A phosphohistidine phosphatase is built to recognize a phosphate group, and the site addressed here, on the enzyme from Crateriforma, was correspondingly polar. Arginines, lysines and histidines lay among loops that also carried acidic and nonpolar side chains. A binder covering such a surface has to make up for the water it displaces. All structures and outcomes below were computed rather than measured, so each ranking is only a prediction about binding.

Target sequence: MDIPRLLLMRHAKSDWSDAGLDDHKRPLNRRGRHDAPRMADWVGQLGDLPDRILCSTATRARQTVDALVDRWDPSVDVIHTDELYLASPAGILGVIADSAGDAETLMVVGHNPGMATLASLLAGRPLEMPTAAIAVYSRSASTWDQIRDGGDVRCIGWMKPKAL

Starting binder, an 82-residue minibinder: SMTVEELAEAAEELKEVLERRLREGGLSEEAINEAAAKFEKAAREIMAKAETEKLEDLAEDMGQIAHYIIKQAEEEHERAQQ

Backbone model:
């Protein structure tokens, strides 16, 4: 029986050549478009692809997930929600509780600083989340809404584009 | 490539964007000053990494934290208006 997993991902690198862009519409830059497929391949090597992806509605997050799904089986269930856009750690946990359903392997794609803060809280130690980084946790809680600070998950993996 | 001086200038521009957005949103000067102080603290922590990390990565972190602080302040303001 597979152990349930949580993957927390910060979107890939975005385009800051124009700071005046509507931030919600800020796209990936060329490095982000290069890194996201490479991170997808790394996730594939873990053995279990996400059943469900919860994704921020920001353009850069959508584009990150599009690159992942393009590399994987198209049967992955992707849910976009505004509640993940620049969400706090508590906001991210709330979306997981509300929208993870019965997924066995759940991925969440969002933004710092909330994502790095949540990843560190769940790992029980500081954990950097550069763009496109993925933290992987095994879940022992019986339901997704029971996840708490370090008590119900254990960090079992981490990767960033520069470490590939 | 970006210089440390350009990163510092970007931080000042983002602070001005933050202050303007929140003032236009009707937040009090006290709330604006609190948000700006949070940004200044975060920006100093990011600038402290300038000798060991790529400046372009730090610029992304700077921009994202500015927008995060703006969003949190706007949401708090909206709840207070109820």
């Amino acid at each position: 029986m597979d152990i349930p997993r949580l993957l927390l991902m910060r979107h890939a690198k975005s385009d800051w050549s124009d700071a005046g862009l509507d931030d919600h519409k800020r796209p990936l830059n060329r490095r982000g478009r290069h890194d996201a497929p490479r991170m997808a391949d790394w996730v594939g090597q873990l053995g279990d692809l996400p059943d469900r992806i919860l994704c921020s509605t920001a353009t850069r997050a959508r584009q990150t997930v599009d690159a992942l799904v393009d590399r994987w089986d198209p049967s992955v269930d992707v849910i976009h929600t505004d509640e993940l856009y620049l969400a706090s750690p508590a906001g991210i946990l709330g979306v997981i509780a509300d929208s993870a359903g019965d997924a066995e392997t759940l991925m969440v794609v969002g933004h710092n600083p909330g994502m790095a803060t949540l990843a560190s809280l769940l790992a029980g130690r500081p954990l950097e989340m550069p763009t496109a980084a993925i933290a992987v946790y095994s879940r022992s809680a019986s339901t997704w809404d029971q996840i708490r600070d370090g008590g119900d998950v254990r960090c079992i993996g981490w990767m960033k584009p520069k470490a590939l | 490539s970006m210089t440390v001086e350009e990163l510092a200038e970007a931080a000042e521009e983002l602070k001005e964007v933050l202050e303007r957005r929140l003032r236009e949103g009707g937040l009090s000067e006290e709330a604006i000053n609190e948000a700006a102080a949070k940004f200044e603290k975060a920006a100093r922590e990011i600038m402290a990494k300038a000798e060991t990390e790529k400046l372009e990565d730090l610029a992304e972190d700077m921009g994202q934290i500015a927008h995060y602080i703006i969003k949190q302040a706007e949401e708090e303001h909206e709840r207070a208006q109820q």

The starting design met the target mainly with helix 3, from E56 to K71. Each variant carried one replacement in the binder and was compared with the current lead, initially the starting design.

V17I, in helix 1, ranked better and became the current lead. Valine had made no lasting contact with the target, whereas the longer isoleucine just reached target A19 and G20. Binder E13 also settled against target A19. The extra carbon may have helped helix 1 rest on this loop, although so light a touch was a thin explanation.

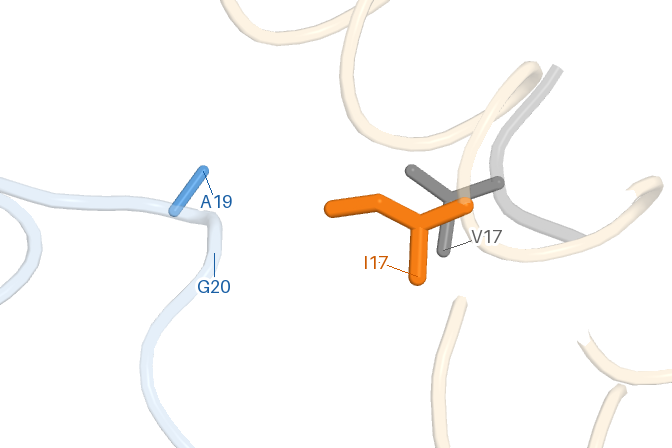
Binder V17I beside target A19 and G20, with the old side chain in gray, the new one in orange and target residues in blue. Dashes in these pictures mark polar contacts in a single prediction; some don't hold up in repeat predictions, and the text doesn't count them.

H67R, in helix 3, ranked far worse and was dropped. Histidine had rested against target D23. Arginine formed a salt bridge with that aspartate and also reached target A19, while binder A59 met target W16 and binder E60 paired with target R26. However, binder E56 and E60 lost their hydrogen bonds to target K13 and S14, respectively, both involving backbone atoms, and binder E13 left target A19. The longer side chain seemed to win its charge pair by shifting the helix away from existing contacts.

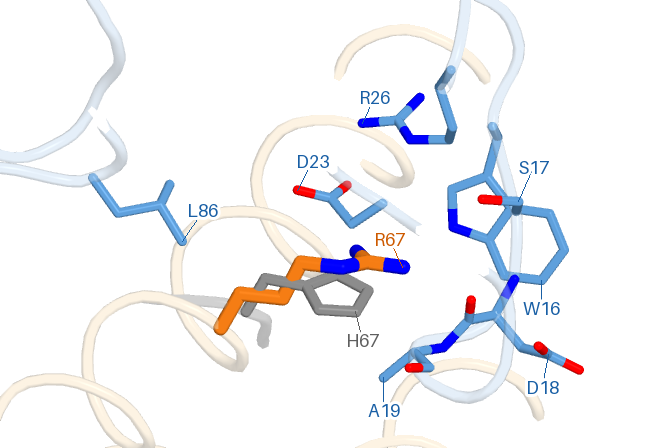
Binder H67R with target W16, D18, A19, D23 and R26 among the surrounding residues.

With E56K the design ranked worse, and the glutamate stayed. E56, early in helix 3, had made a backbone hydrogen bond with target K13, which lysine only grazed. Binder E60 also lost its hydrogen bond to target W16, Q64 its bond to the target N112 backbone, and E13 its contact with target A19. A positive charge beside a target lysine plausibly loosened this end of the helix.

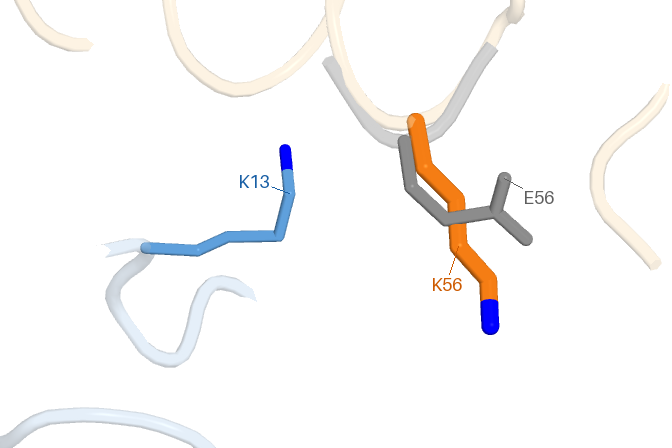
Binder E56K next to target K13.

E13K ranked better and joined V17I in the current lead. The helix 1 glutamate had lain against target A19, but close to the like charge of target D18. Lysine formed a salt bridge with D18 instead. Either the relief of repulsion or the new attraction could have accounted for the gain.

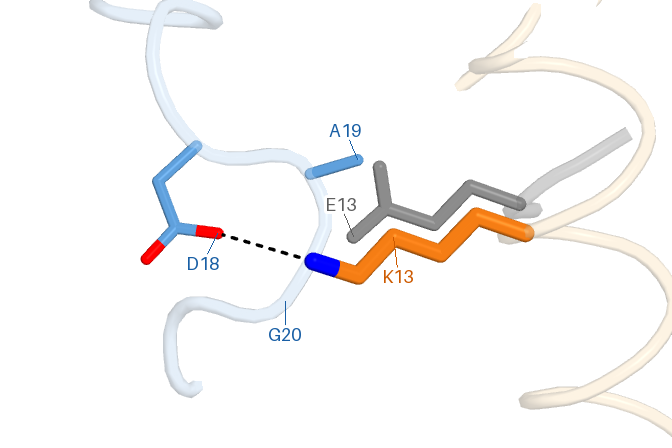
Binder E13K near target D18, A19 and G20.

Q64L produced a variant that ranked far worse and was discarded. In the current lead, this glutamine in the middle of helix 3 hydrogen-bonded to target R10, H11 and the N112 backbone. With leucine, the binder could not be placed reliably, so no new contacts could be read. Leucine is similar in size but cannot hydrogen-bond through its side chain, and would presumably have covered these polar groups without satisfying them.

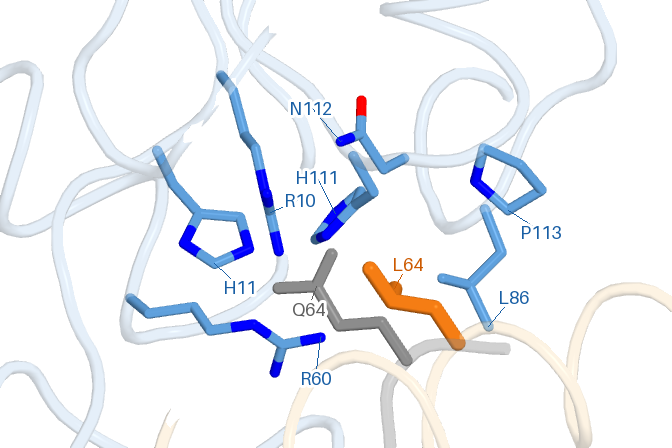
Binder Q64L at the site lined by target R10, H11, R60, H111 and N112.

Y68M also ranked far worse, leaving the lead unchanged. The tyrosine, one turn further along helix 3, had spread across target L86, S88 and P113. Methionine retained only P113, and binder K71 lost its hydrogen bond to the target Y85 backbone. A new contact between binder K13 and target A19 did not compensate. Hydrophobic character alone appeared insufficient here, since a narrow, flexible chain did not cover the patch as the flat ring had.

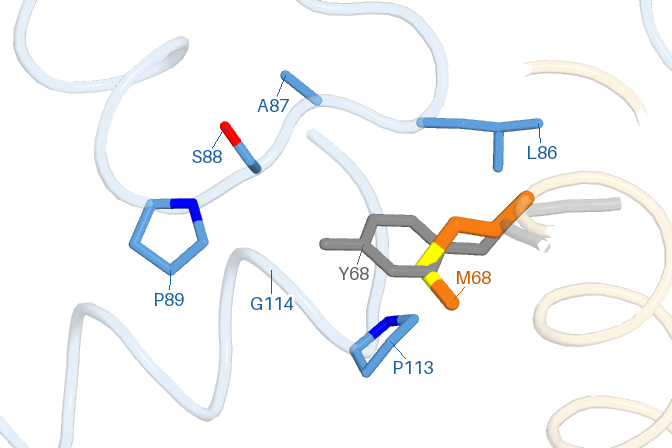
Binder Y68M against the target patch around L86, S88 and P113.

Binder K13R ranked about the same, so lysine was retained. Arginine gave up the salt bridge with target D18 and only brushed target A19 and G20. Because that loss cost nothing evident, the earlier gain at position 13 probably owed more to removing the glutamate than to a particular charge pair.

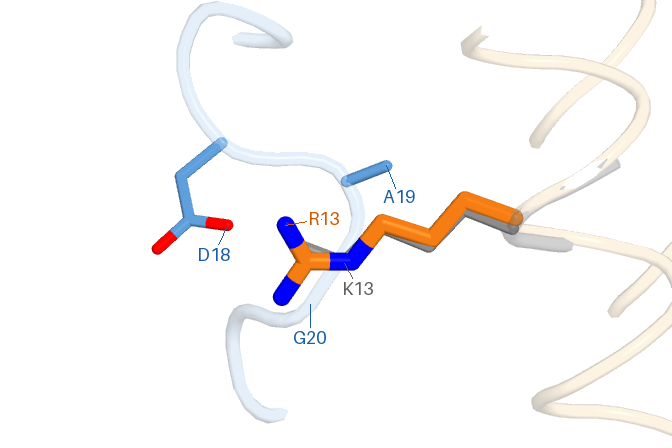
Binder K13R alongside target D18, A19 and G20.

I17S ranked worse and was set aside. The small, polar serine lost isoleucine's light touch on target A19 and G20. In helix 3, binder E60 parted from target T131, and Q64 lost its bond to the target N112 backbone. These more distant changes suggested that a nonpolar side chain at position 17 helped to seat the binder as a whole.

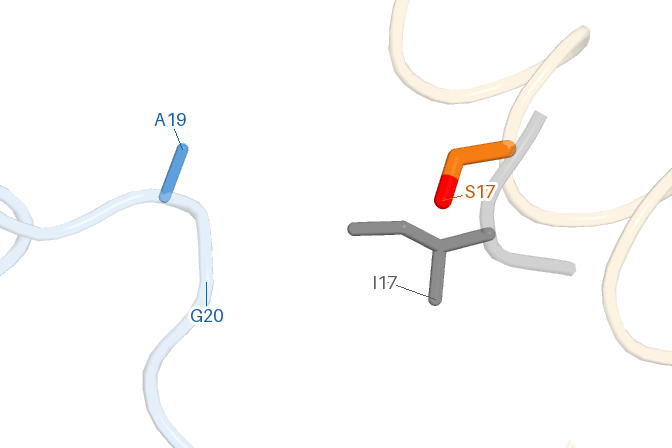
Binder I17S opposite target A19 and G20.

The E60Y variant ranked far worse and was not kept. This helix 3 glutamate had formed a salt bridge with target K13 and hydrogen bonds to target W16 and to both the side chain and backbone of S14. It had also fitted against target S14, W16 and T131. Tyrosine left the binding arrangement too uncertain to interpret. A bulky, neutral ring was probably unable to fit the same space or reproduce that polar network.

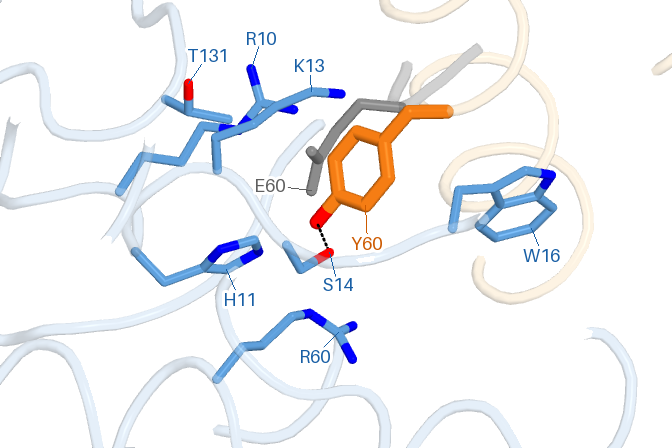
Binder E60Y among target K13, S14, W16 and T131.

D57P ranked far worse, and the lead kept its aspartate. D57, near the start of helix 3, had been paired with target K162, whereas proline merely skimmed target K13. The bonds from binder E56 to target K13 and from Q64 to the target N112 backbone disappeared, though binder K54 did move away from the like charge of target R31. Proline removed both a negative charge and a backbone NH, so lost attraction and a distorted helix were both possible causes.

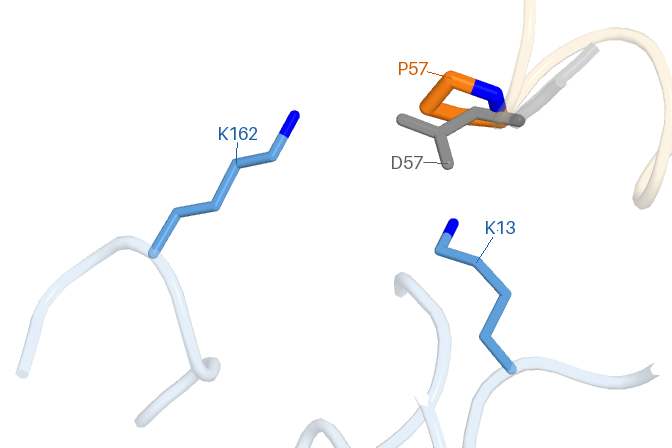
Binder D57P with target K13 and K162.

For E60Q the ranking was worse, and the replacement was rejected. Glutamine preserved the fit against target S14, W16 and T131 and the hydrogen bonds to S14. It still touched target K13, but without the salt bridge, and it no longer hydrogen-bonded to W16. Binder E56 lost its bond to target K13, while binder Q72 gained one to the target L86 backbone. Since the two side chains are nearly the same shape, the comparison pointed to a contribution from the charge itself.

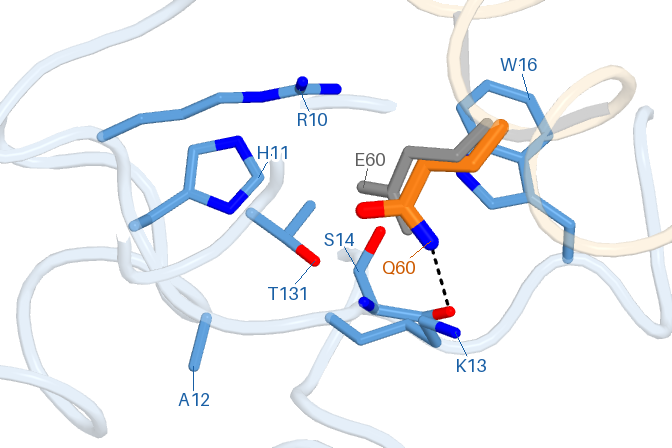
Binder E60Q surrounded by target K13, S14, W16 and T131.

Y68E ranked far worse and went no further. The tyrosine's contacts with target L86, S88 and P113 gave way to a complex with no dependable geometry. Glutamate would have brought a charge to a largely nonpolar patch while removing the ring. Together with the methionine result, this suggested a need for a broad, uncharged surface at position 68.

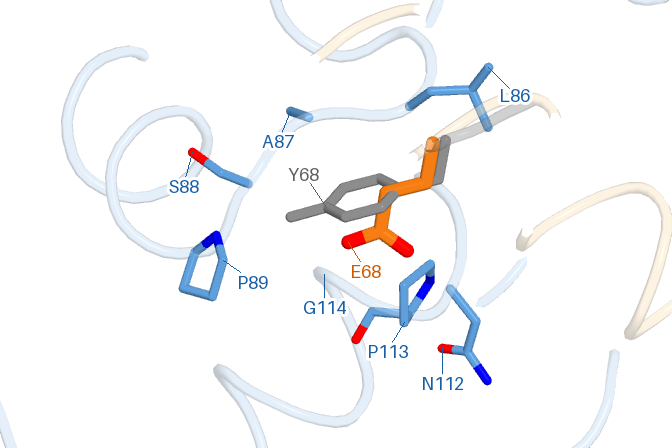
Binder Y68E, laid onto the earlier design's pose, near target L86, S88 and P113.

K54P left the ranking essentially unchanged and was not adopted. The lysine, in the loop before helix 3, had been close to the like charges of target R31 and K162. Proline removed that proximity and made only glancing contact with K162. The repulsion may have been small to begin with, because a loop lysine can turn toward water.

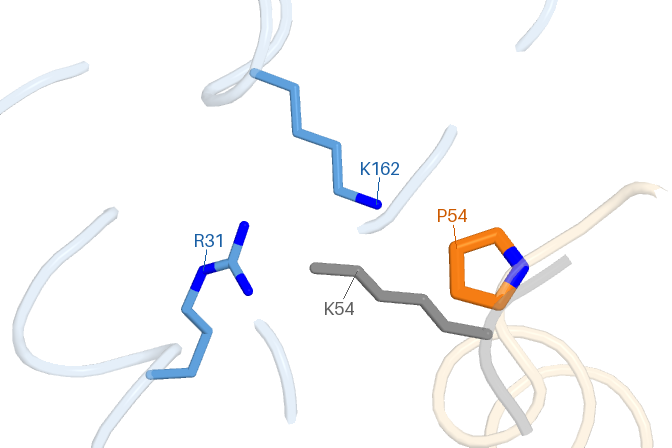
Binder K54P near target R31 and K162.

With E60V the design ranked far worse, so glutamate again stayed. The contacts with target K13, S14, W16 and T131 could not be followed, as the variant found no trustworthy placement. Valine is short, nonpolar and less suited to a helix. Of the replacements at position 60, glutamine had cost least, which suggested that reach and hydrogen bonding held the pose and that charge added to them.

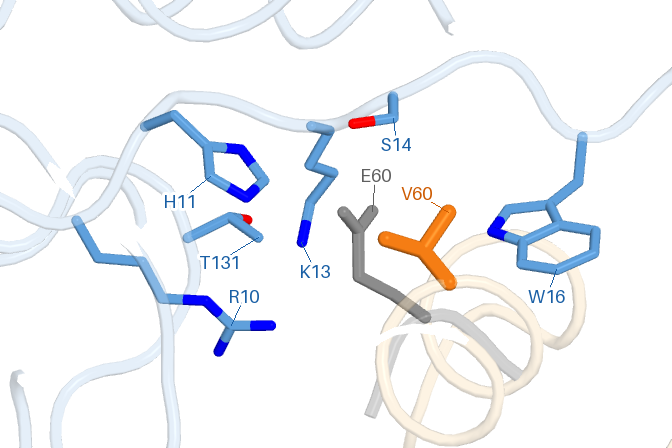
Binder E60V facing target K13, S14, W16 and T131.

Q64E ranked better and was carried into the current lead. Glutamine had offered neutral hydrogen bonds to target R10, H11 and the N112 backbone. Glutamate kept the bonds to H11 and N112, added one to target H111, nestled against both histidines and formed salt bridges with target R10 and R60. Elsewhere, binder L14 came to rest on target W16, and binder K54 on target K162. A pocket of arginines and histidines is typical of phosphate recognition, and the carboxylate plausibly acted as a partial phosphate mimic. That reading also fitted the poor ranking of leucine here.

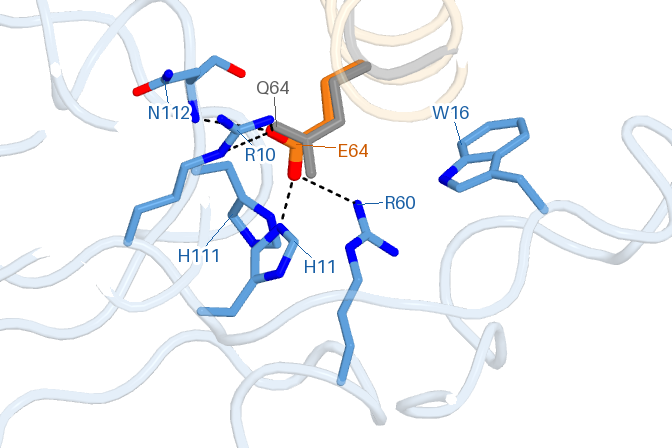
Binder E64, replacing Q64, among target R10, H11, R60, H111 and N112.

I17V, a return to the starting residue, ranked about the same, and isoleucine remained. Valine lost the faint contact with target A19 and G20, while binder K13 moved against A19. The advantage of isoleucine was therefore not reproduced with K13 and E64 present in the binder. Its benefit may have depended on the surrounding sequence, and the safer inference was that position 17 preferred a nonpolar side chain to serine.

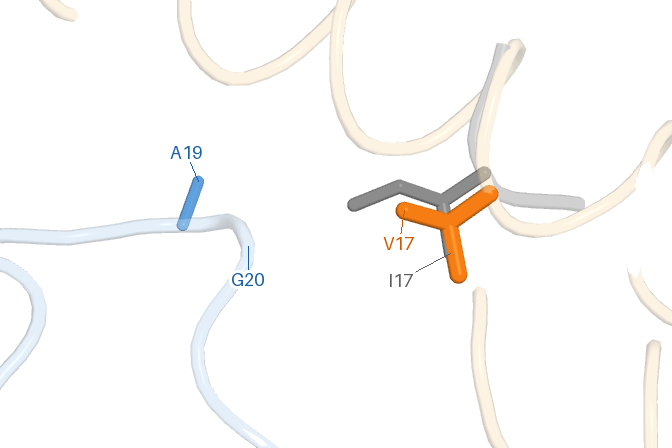
Binder I17V beside target A19 and G20.

D57Q ranked far worse and was not taken forward. In this lead, the aspartate bridged target R31 and K162. Glutamine instead lay against target P130 and hydrogen-bonded to target T131. Binder E60 lost its salt bridge with target K13, and both E60 and L14 lost their close fit against target W16. Because glutamine is comfortable in a helix, the lost negative charge was the simplest explanation shared with D57P.

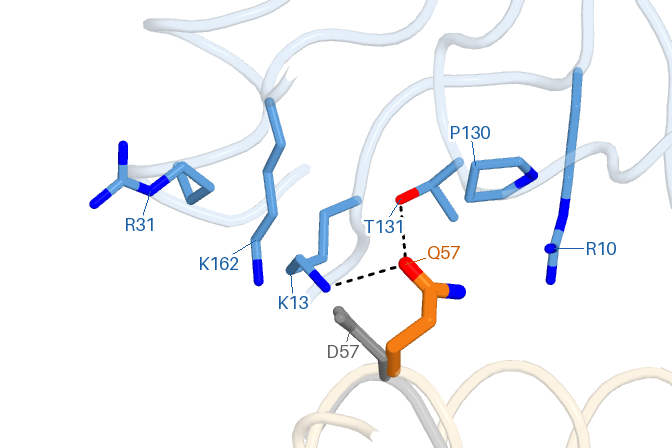
Binder D57Q with target K13, R31, P130, T131 and K162.

The best design overall was E13K+V17I+Q64E. It ranked far better than the starting design, and its interface was predicted with confidence.

Final binder: SMTVEELAEAAEKLKEILERRLREGGLSEEAINEAAAKFEKAAREIMAKAETEKLEDLAEDMGEIAHYIIKQAEEEHERAQQ

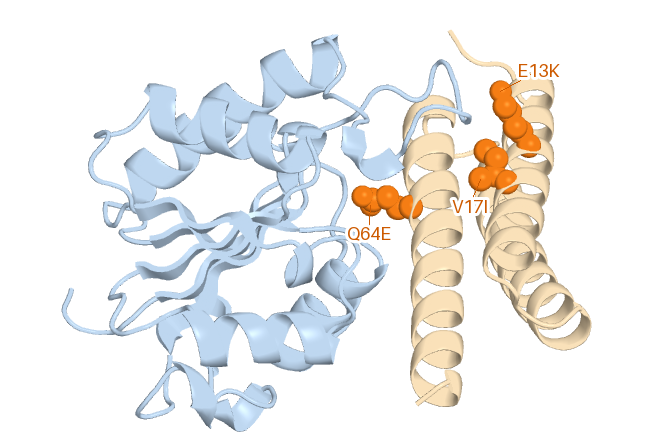
The whole final complex, with the target in pale blue, the binder in pale orange and the side chains that differ from the start as orange spheres.

The predictions favored an acidic face on helix 3, matched to the target's basic residues. Binder E64 suited the pocket of target R10, H11, R60 and H111, E60 engaged target K13, S14 and W16, and D57 paired with target R31 and K162. Binder D61 also bridged to target R10 but was never varied. Beyond this acidic stretch, the favored side chains were the compact H67 against target D23 and the broad ring of Y68 across target L86, S88 and P113. On helix 1, the predictions preferred lysine, or equally arginine, at position 13 near target D18, and isoleucine or valine at 17. Loop position 54 accepted either lysine or proline.

The rankings argued against neutral side chains at binder positions 57, 60 and 64, especially nonpolar or bulky ones, and against lysine at 56, arginine at 67, glutamate at 13 and serine at 17. Position 68 did poorly with both methionine and glutamate. For predicted binding, a new salt bridge or hydrogen bond was a poor trade when it came at the expense of the contacts around binder E60.